Engineer: The target is a HicB-like antitoxin domain-containing protein: MKFKVMLEPSEEGGFTVFVPSLPGCISEGDTLEEALKNIREAIELYLEPVEDDYIVHDKVIVRELEL

The starting binder is an antibody Fv: VH: QVQLVQSGAEVKKPGASVKVSCKASGYISTYDVINWVRQAPGQGLEWMGWILLKRGSTDYAQKVQGRVTMTADTSTSTAYMDLRSLRSDDTAVYYCAREDYSSPPVAMDVWGQGTTVTVSS VL: DIVMTQTPLSLSVTPGQPASISCKSSQSVDDELFGSDYYWYLQKPGQPPQLLIYETSNRFSGVPDRFSGSGSGTDFTLKISRVEAEDVGIYYCMQEYLIKPTFGQGTKVEIK

Structure prediction before any mutation:
Amino acid sequence: MKFKVMLEPSEEGGFTVFVPSLPGCISEGDTLEEALKNIREAIELYLEPVEDDYIVHDKVIVRELEL
Amino acid sequence: QVQLVQSGAEVKKPGASVKVSCKASGYISTYDVINWVRQAPGQGLEWMGWILLKRGSTDYAQKVQGRVTMTADTSTSTAYMDLRSLRSDDTAVYYCAREDYSSPPVAMDVWGQGTTVTVSS
Amino acid sequence: DIVMTQTPLSLSVTPGQPASISCKSSQSVDDELFGSDYYWYLQKPGQPPQLLIYETSNRFSGVPDRFSGSGSGTDFTLKISRVEAEDVGIYYCMQEYLIKPTFGQGTKVEIK
Repeated sequence: MKFKVMLEPSEEGGFTVFVPSLPGCISEGDTLEEALKNIREAIELYLEPVEDDYIVHDKVIVRELEL
Repeated sequence: QVQLVQSGAEVKKPGASVKVSCKASGYISTYDVINWVRQAPGQGLEWMGWILLKRGSTDYAQKVQGRVTMTADTSTSTAYMDLRSLRSDDTAVYYCAREDYSSPPVAMDVWGQGTTVTVSS
Repeated sequence: DIVMTQTPLSLSVTPGQPASISCKSSQSVDDELFGSDYYWYLQKPGQPPQLLIYETSNRFSGVPDRFSGSGSGTDFTLKISRVEAEDVGIYYCMQEYLIKPTFGQGTKVEIK
């Protein structure tokens, strides 16, 4: 599955990276290569299944939707 | 449903500046990007840069780096492209084009009508 | 920078006949998450460009099914199965990598 990412150069020469289609999926890096590596890891964590469904019915729905 | 309306034609002398506006109407997402693309008479499309409308982040094509500033006014959903130190080869139609990076399909799917900028001595 | 090269640069087509336009990128970023994306645009005379194809082969909403896109690697093709008078204009391929787009030089399609 492919994702569009946005890179914001910082004034110090690093990057902030976000995935607009995955709200809250954001990372940083001092170089382009590091930033892309870090956002890849963040995407993988973002998409991991929730292992435990500890909020039954109404609250599970709320917790899952907050991703 | 989104529409882009651009400011009117401009005639400028070499060395002047021009500021083109692009007003977006309709729903604007957090990750709406306005691309600026120009087209010299009889030539192809040339990407100049983009601005993330709600955050103000920008990236510019190397050819115009240092001469262009793209800004946005989030209260009016309007993007601006300011091109300075104009030369005759900046004569072109300037388009804005919207791309919503948060919602597939991610593409420049809405274009403004174009703004003709003529730079002549 | 990635360069997009279109062939042919000009096409004269009899109405009702097929047309095919090729686009070749100077490189392909092959990444399962962040690879290049490919697009086709049509600019009709006196109008801004309009989107035809996104992600290599997907027709944008409202685009007739006589338009089809295909390709892989660095080689991409737009086909028009039966050219109509309303299809005249300049066709551009475009690639986008890390939100930095690059257009091909354009292919002018005319009616004979």

How does it sit?

Analyst: All structures and outcomes here come from computational prediction, not measurement. H: and L: mark the binder's heavy and light chains, each numbered sequentially, and unprefixed residues are the target's. The heavy chain covers M6, E8, F18 and P20. The first light-chain loop runs along K2 and F3 and reaches the helix carrying R40, while the third meets M6, L7 and L36. Both chains contact K4.

Engineer: L:I99 rests against M6. Would L:I99N strengthen the grip on the target?

Analyst: Yes, it is predicted to strengthen binding, and this mutant becomes the working design. Asparagine keeps the M6 contact and hydrogen-bonds to the backbone of V5 and L7, while H:W50 also meets M6. The amide probably satisfies exposed backbone groups that isoleucine cannot.

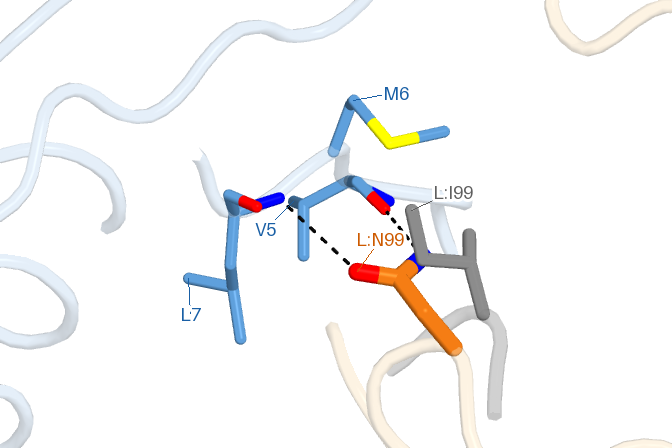
L:I99N beside V5, M6 and L7, with the old side chain gray, the new one orange and target residues blue. Each close-up shows one of several predicted models, with close polar atoms joined by dashes; a bond that most other predictions lack is treated as absent in the text.

Engineer: H:S57 touches E8 and hydrogen-bonds to it. Is H:S57R an improvement on the working design?

Analyst: No, a predicted step backward. Arginine lies against E8 without the hydrogen bond or a salt bridge, and L:N99 loses M6. It may be too long to use its favorable charge here.

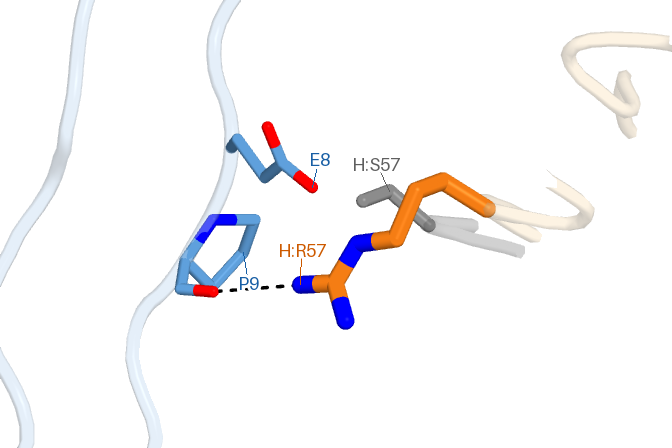
H:S57R with target E8 and P9.

Engineer: L:F34 nestles against V5, I39, R40 and I43. Is L:F34R a stronger binder?

Analyst: No, it is modelled as weaker. Only the V5 packing survives, and the new positive charge sits near R40. Lost hydrophobic contact and repulsion probably both contribute.

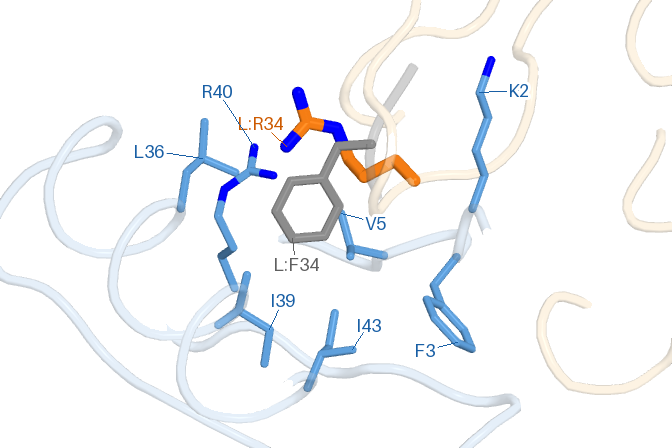
L:F34R with target V5, L36, I39, R40 and I43.

Engineer: Back to the serine bonded to E8. Which way does H:S57E shift affinity?

Analyst: Downward, in the prediction. Glutamate puts negative charge beside E8 and drops the hydrogen bond, while H:Y101 loses K4 and L:N99 loses M6. Repulsion likely adds to the cost of a larger side chain.

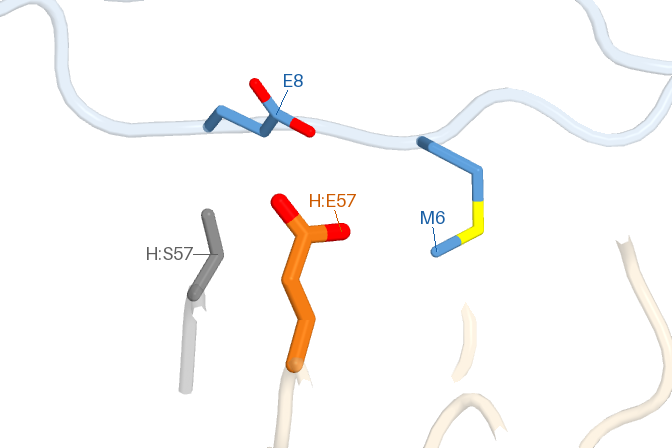
H:S57E with target M6 and E8.

Engineer: L:N99 bonds to the V5 and L7 backbone and touches M6. Would L:N99K tighten the grip?

Analyst: No, the predicted grip weakens greatly. The binder cannot be placed reliably, so there are no new contacts to read. Lysine presumably cannot replace a short amide that both donates and accepts hydrogen bonds.

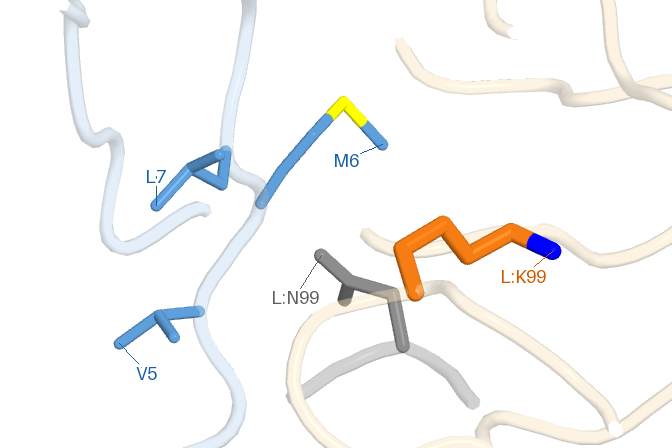
L:N99K with target V5, M6 and L7.

Engineer: Does L:N99Y, replacing that same backbone-bonded asparagine, improve on the working design?

Analyst: No, it is a large computed step backward, again with no trustworthy placement. Tyrosine can form hydrogen bonds, but its ring is probably too bulky to reproduce asparagine's geometry.

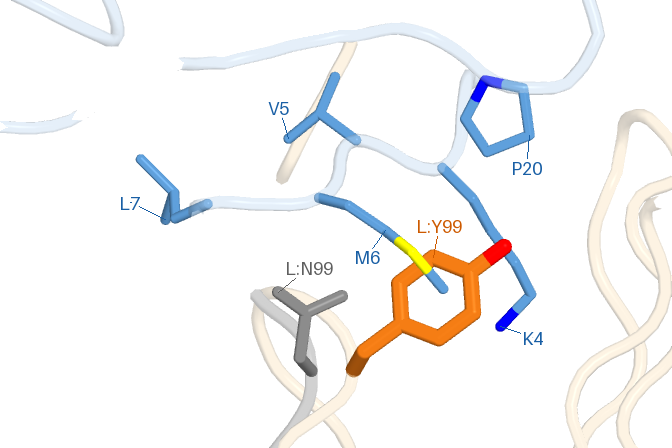
L:N99Y with target K4, V5, M6, L7 and P20.

Engineer: L:Y39 hydrogen-bonds to K4. Does L:Y39D bind more strongly?

Analyst: No, it is predicted to bind more weakly. Aspartate makes no lasting target contact, and H:Y101 also loses K4. The charge suits lysine, but the side chain seems too short to reach it.

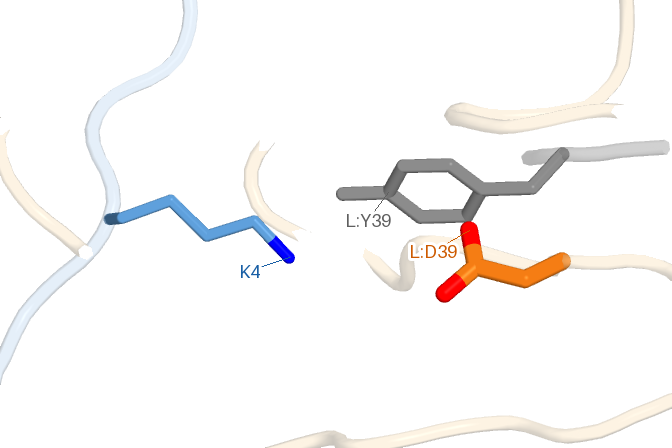
L:Y39D with target K4.

Engineer: H:L52 only grazes M6 and E8. Where does H:L52E move affinity?

Analyst: Downward, with a drop expected. Glutamate contacts M6 but brings its charge close to E8, and that repulsion probably outweighs the added packing.

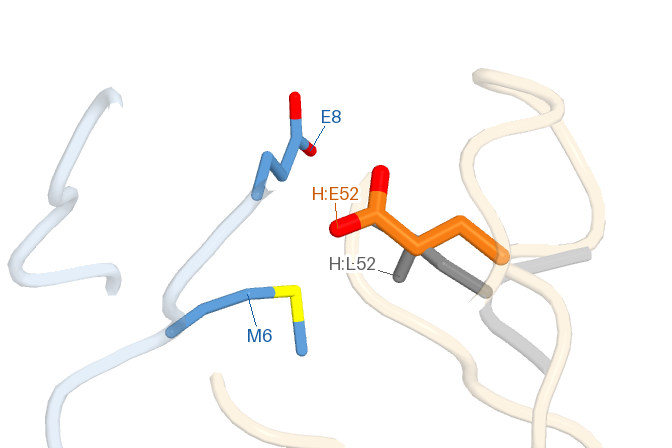
H:L52E with target M6 and E8.

Engineer: H:Y101 lies across K4, M6 and P20. Would H:Y101I strengthen the hold?

Analyst: No, the modelled hold weakens. Isoleucine keeps M6 and P20 but misses K4, suggesting that it takes the ring's reach to span this surface.

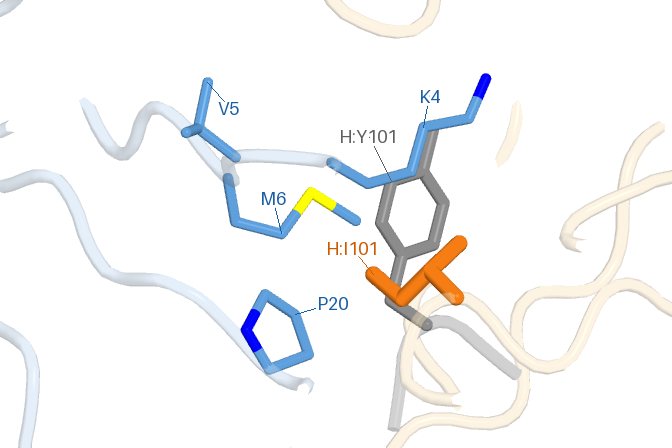
H:Y101I with target K4, V5, M6 and P20.

Engineer: H:S57 still has its hydrogen bond to E8. Is H:S57K an improvement?

Analyst: No, the prediction is a setback. Lysine touches E8 and bonds to the L7 backbone instead. Like arginine, it forms no salt bridge, so a long side chain appears poorly placed whatever its charge.

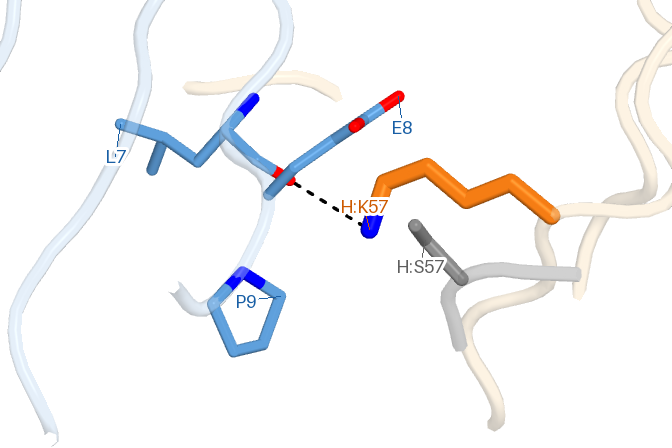
H:S57K with target L7, E8 and P9.

Engineer: H:R55 salt-bridges E8 and leans on F18, H:V106 touches K4, and L:E32 pairs backbone to backbone with K2. Is H:R55K + H:V106D + L:E32V a stronger binder?

Analyst: No, it is predicted to be far weaker, and how it would sit is unresolved. Disturbing the contacts around E8 or K4 could be responsible, but no single change can be blamed.

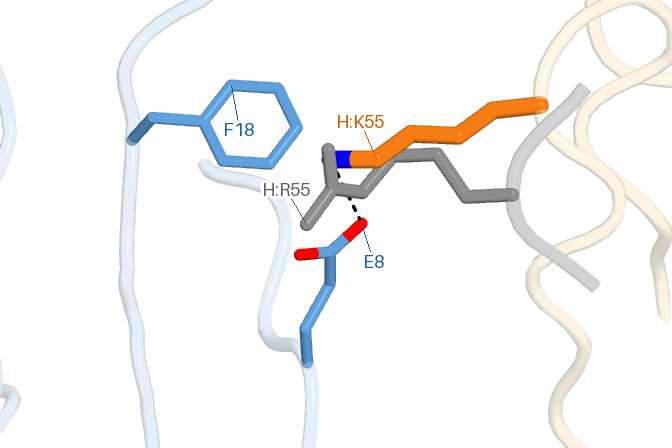
H:R55K with target E8 and F18.

Engineer: H:Y31 sits against F18 and P20. In which direction does H:Y31F shift affinity?

Analyst: Upward, by the prediction, and it joins L:I99N in the working design. Phenylalanine keeps those contacts and adds M6. Removing the hydroxyl probably lets the ring settle further onto this nonpolar patch.

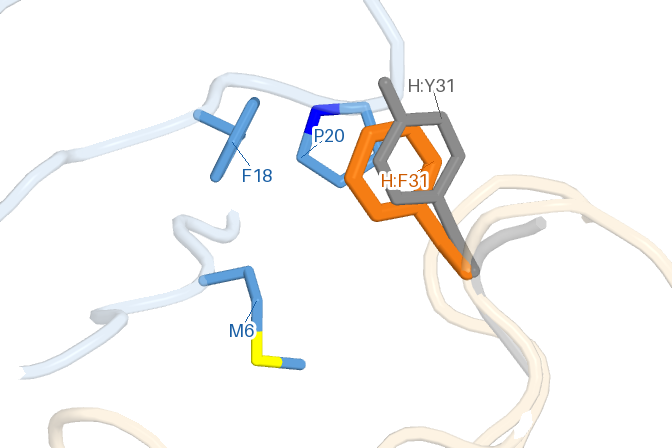
H:Y31F with target M6, F18 and P20.

Engineer: L:S36 hydrogen-bonds to K2 through its backbone. Would L:S36D strengthen the grip?

Analyst: No, predicted binding stays roughly where it is, so serine remains. The backbone bond moves to K4, L:D31 bonds to K2, and L:E55 gains a salt bridge with K4. However, H:F31 loses M6, H:Y101 loses K4 and L:F34 loses I43. The polar gains and packing losses may cancel.

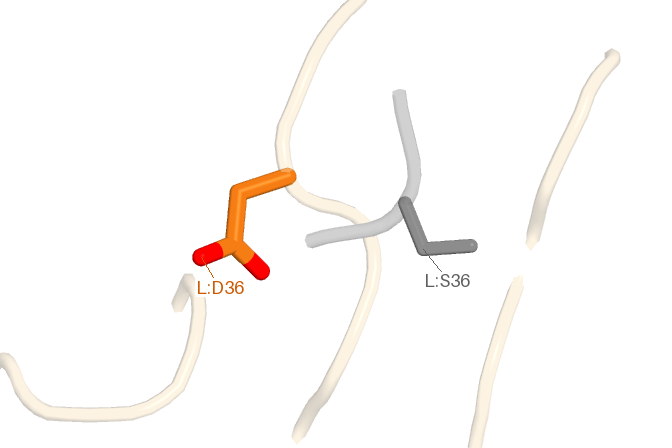
The L:S36D site, with no target residue near enough to be drawn.

Engineer: Does H:S57N, at the serine that touches and bonds to E8, improve on the working design?

Analyst: No, it is a large predicted step backward. Asparagine still hydrogen-bonds to E8 but no longer packs against it, and H:F31 loses M6. Serine's small size may matter, though these contacts do not explain so steep a fall.

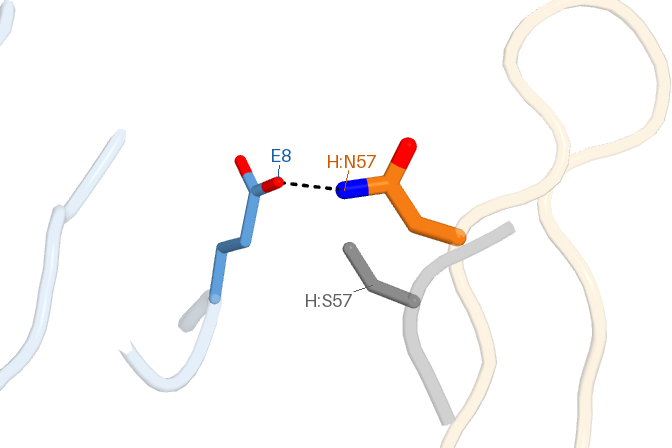
H:S57N with target E8.

Engineer: L:L98 contacts the target leucines L7, L32 and L36. Is L:L98E a stronger binder?

Analyst: No, weaker in the model. Glutamate keeps L7 and L32 but loses L36. Although L:E55 picks up K4, H:F31 loses M6, H:Y101 loses K4, and a salt bridge from L:D37 to K2 breaks. A charge probably sits badly among these leucines.

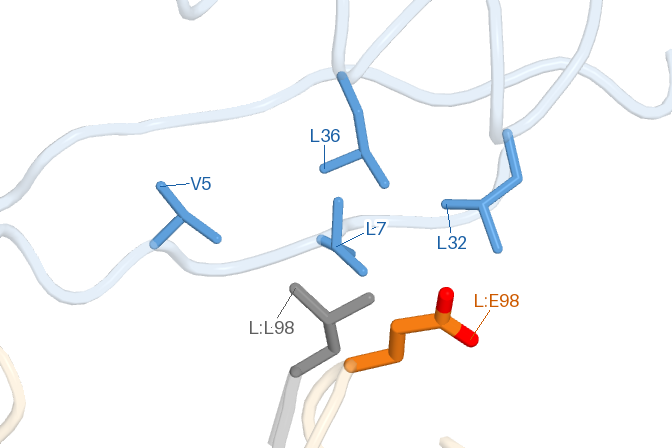
L:L98E with target V5, L7, L32 and L36.

Engineer: H:D32 has no consistent target contact, L:E32 now only brushes M1 and K2, and L:G35 skims K2. Which way does H:D32M + L:E32D + L:G35I move affinity?

Analyst: Upward, with a rise expected, and all three enter the working design. L:D32 salt-bridges R40. L:I35 lies along K2, F3 and K4 and pairs its backbone with that of F3. H:M32 still makes no steady contact. Nearby, L:D31 takes over the K2 backbone-mediated bond from L:S36, the I43 contact passes from L:F34 to L:L33, and L:D37 loses its K2 salt bridge. The new light-chain contacts offer a plausible explanation, but no mutant separates the three changes.

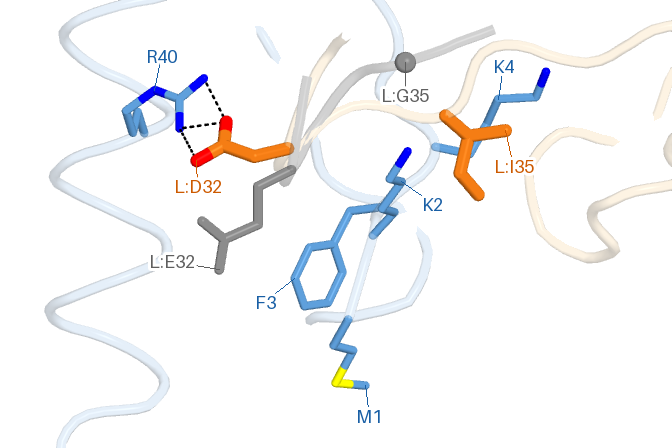
L:G35I and L:E32D with target M1, K2, F3, K4 and R40.

Engineer: L:L33 shares a backbone hydrogen bond with F3 and touches F3, R40 and I43. Would L:L33I tighten the hold?

Analyst: No, computed binding stays about level, so leucine is kept. Isoleucine makes the same contacts, probably because it is similarly sized and nonpolar, and the hydrogen bond uses only the backbone.

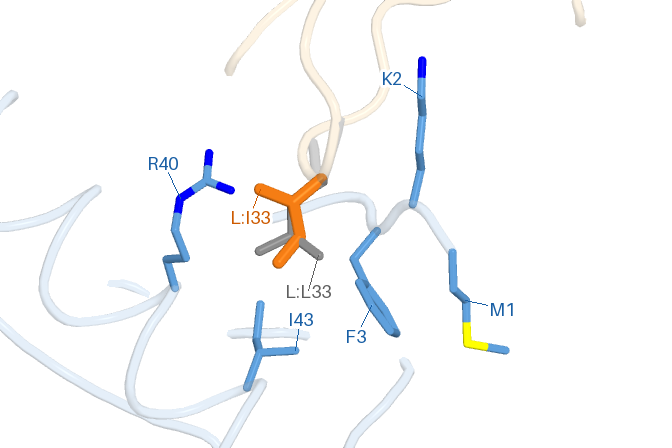
L:L33I with target F3, R40 and I43.

Engineer: H:Y101 still spans K4, M6 and P20. Is H:Y101A an improvement?

Analyst: No, a modelled step backward. Alanine retains M6 and P20 but loses K4, as isoleucine does. H:L52 gains F18 while H:F31 loses M6. Shorter reach is again the likely cost.

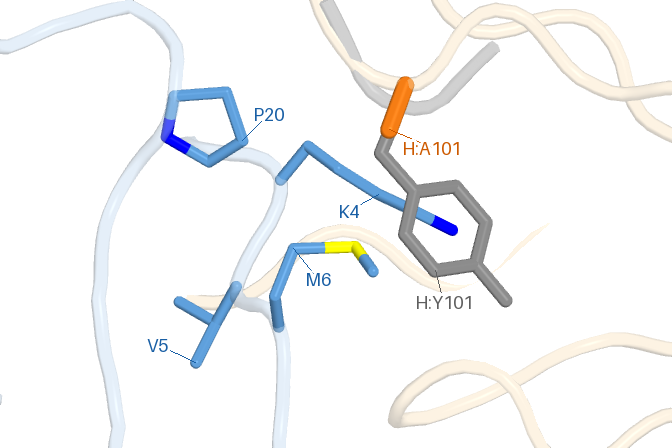
H:Y101A with target K4, V5, M6 and P20.

Engineer: Which design comes out best overall?

Analyst: The one carrying H:Y31F + H:D32M + L:E32D + L:G35I + L:I99N. It is predicted to be far better than the start, with moderate confidence in its interface. Its sequence is: VH: QVQLVQSGAEVKKPGASVKVSCKASGYISTFMVINWVRQAPGQGLEWMGWILLKRGSTDYAQKVQGRVTMTADTSTSTAYMDLRSLRSDDTAVYYCAREDYSSPPVAMDVWGQGTTVTVSS VL: DIVMTQTPLSLSVTPGQPASISCKSSQSVDDDLFISDYYWYLQKPGQPPQLLIYETSNRFSGVPDRFSGSGSGTDFTLKISRVEAEDVGIYYCMQEYLNKPTFGQGTKVEIK

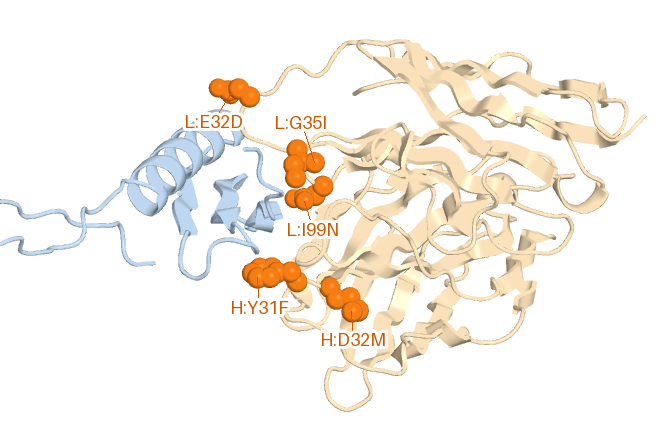
The whole final complex, with the target pale blue, the binder pale orange and the changed side chains as orange spheres.

Engineer: What does this target want from a binder?

Analyst: The predictions favor hydrogen bonds to its exposed backbone, surrounded by nonpolar packing. That means asparagine at L:99 for V5 and L7, and backbone pairing with F3 from L:33 and L:35. Leucine or isoleucine serves at L:33. They also favor phenylalanine at H:31 over M6, F18 and P20, tyrosine at H:101 reaching K4, phenylalanine at L:34 against the helix, and leucine at L:98 beside L7 and L36.

Among polar contacts, they favor a small serine at H:57 for E8, with H:R55 supplying the salt bridge, and tyrosine over aspartate at L:39. The best design also pairs L:E96 with K4, and L:D31 and L:D32 with R40, though L:D32 and L:I35 are supported only as part of a combined change.

They argue against longer side chains at H:57 or L:99, shorter ones at H:101, charges on the hydrophobic patches, and like charges beside E8 or R40. An opposite charge nearby is not enough when the side chain is the wrong length to use it.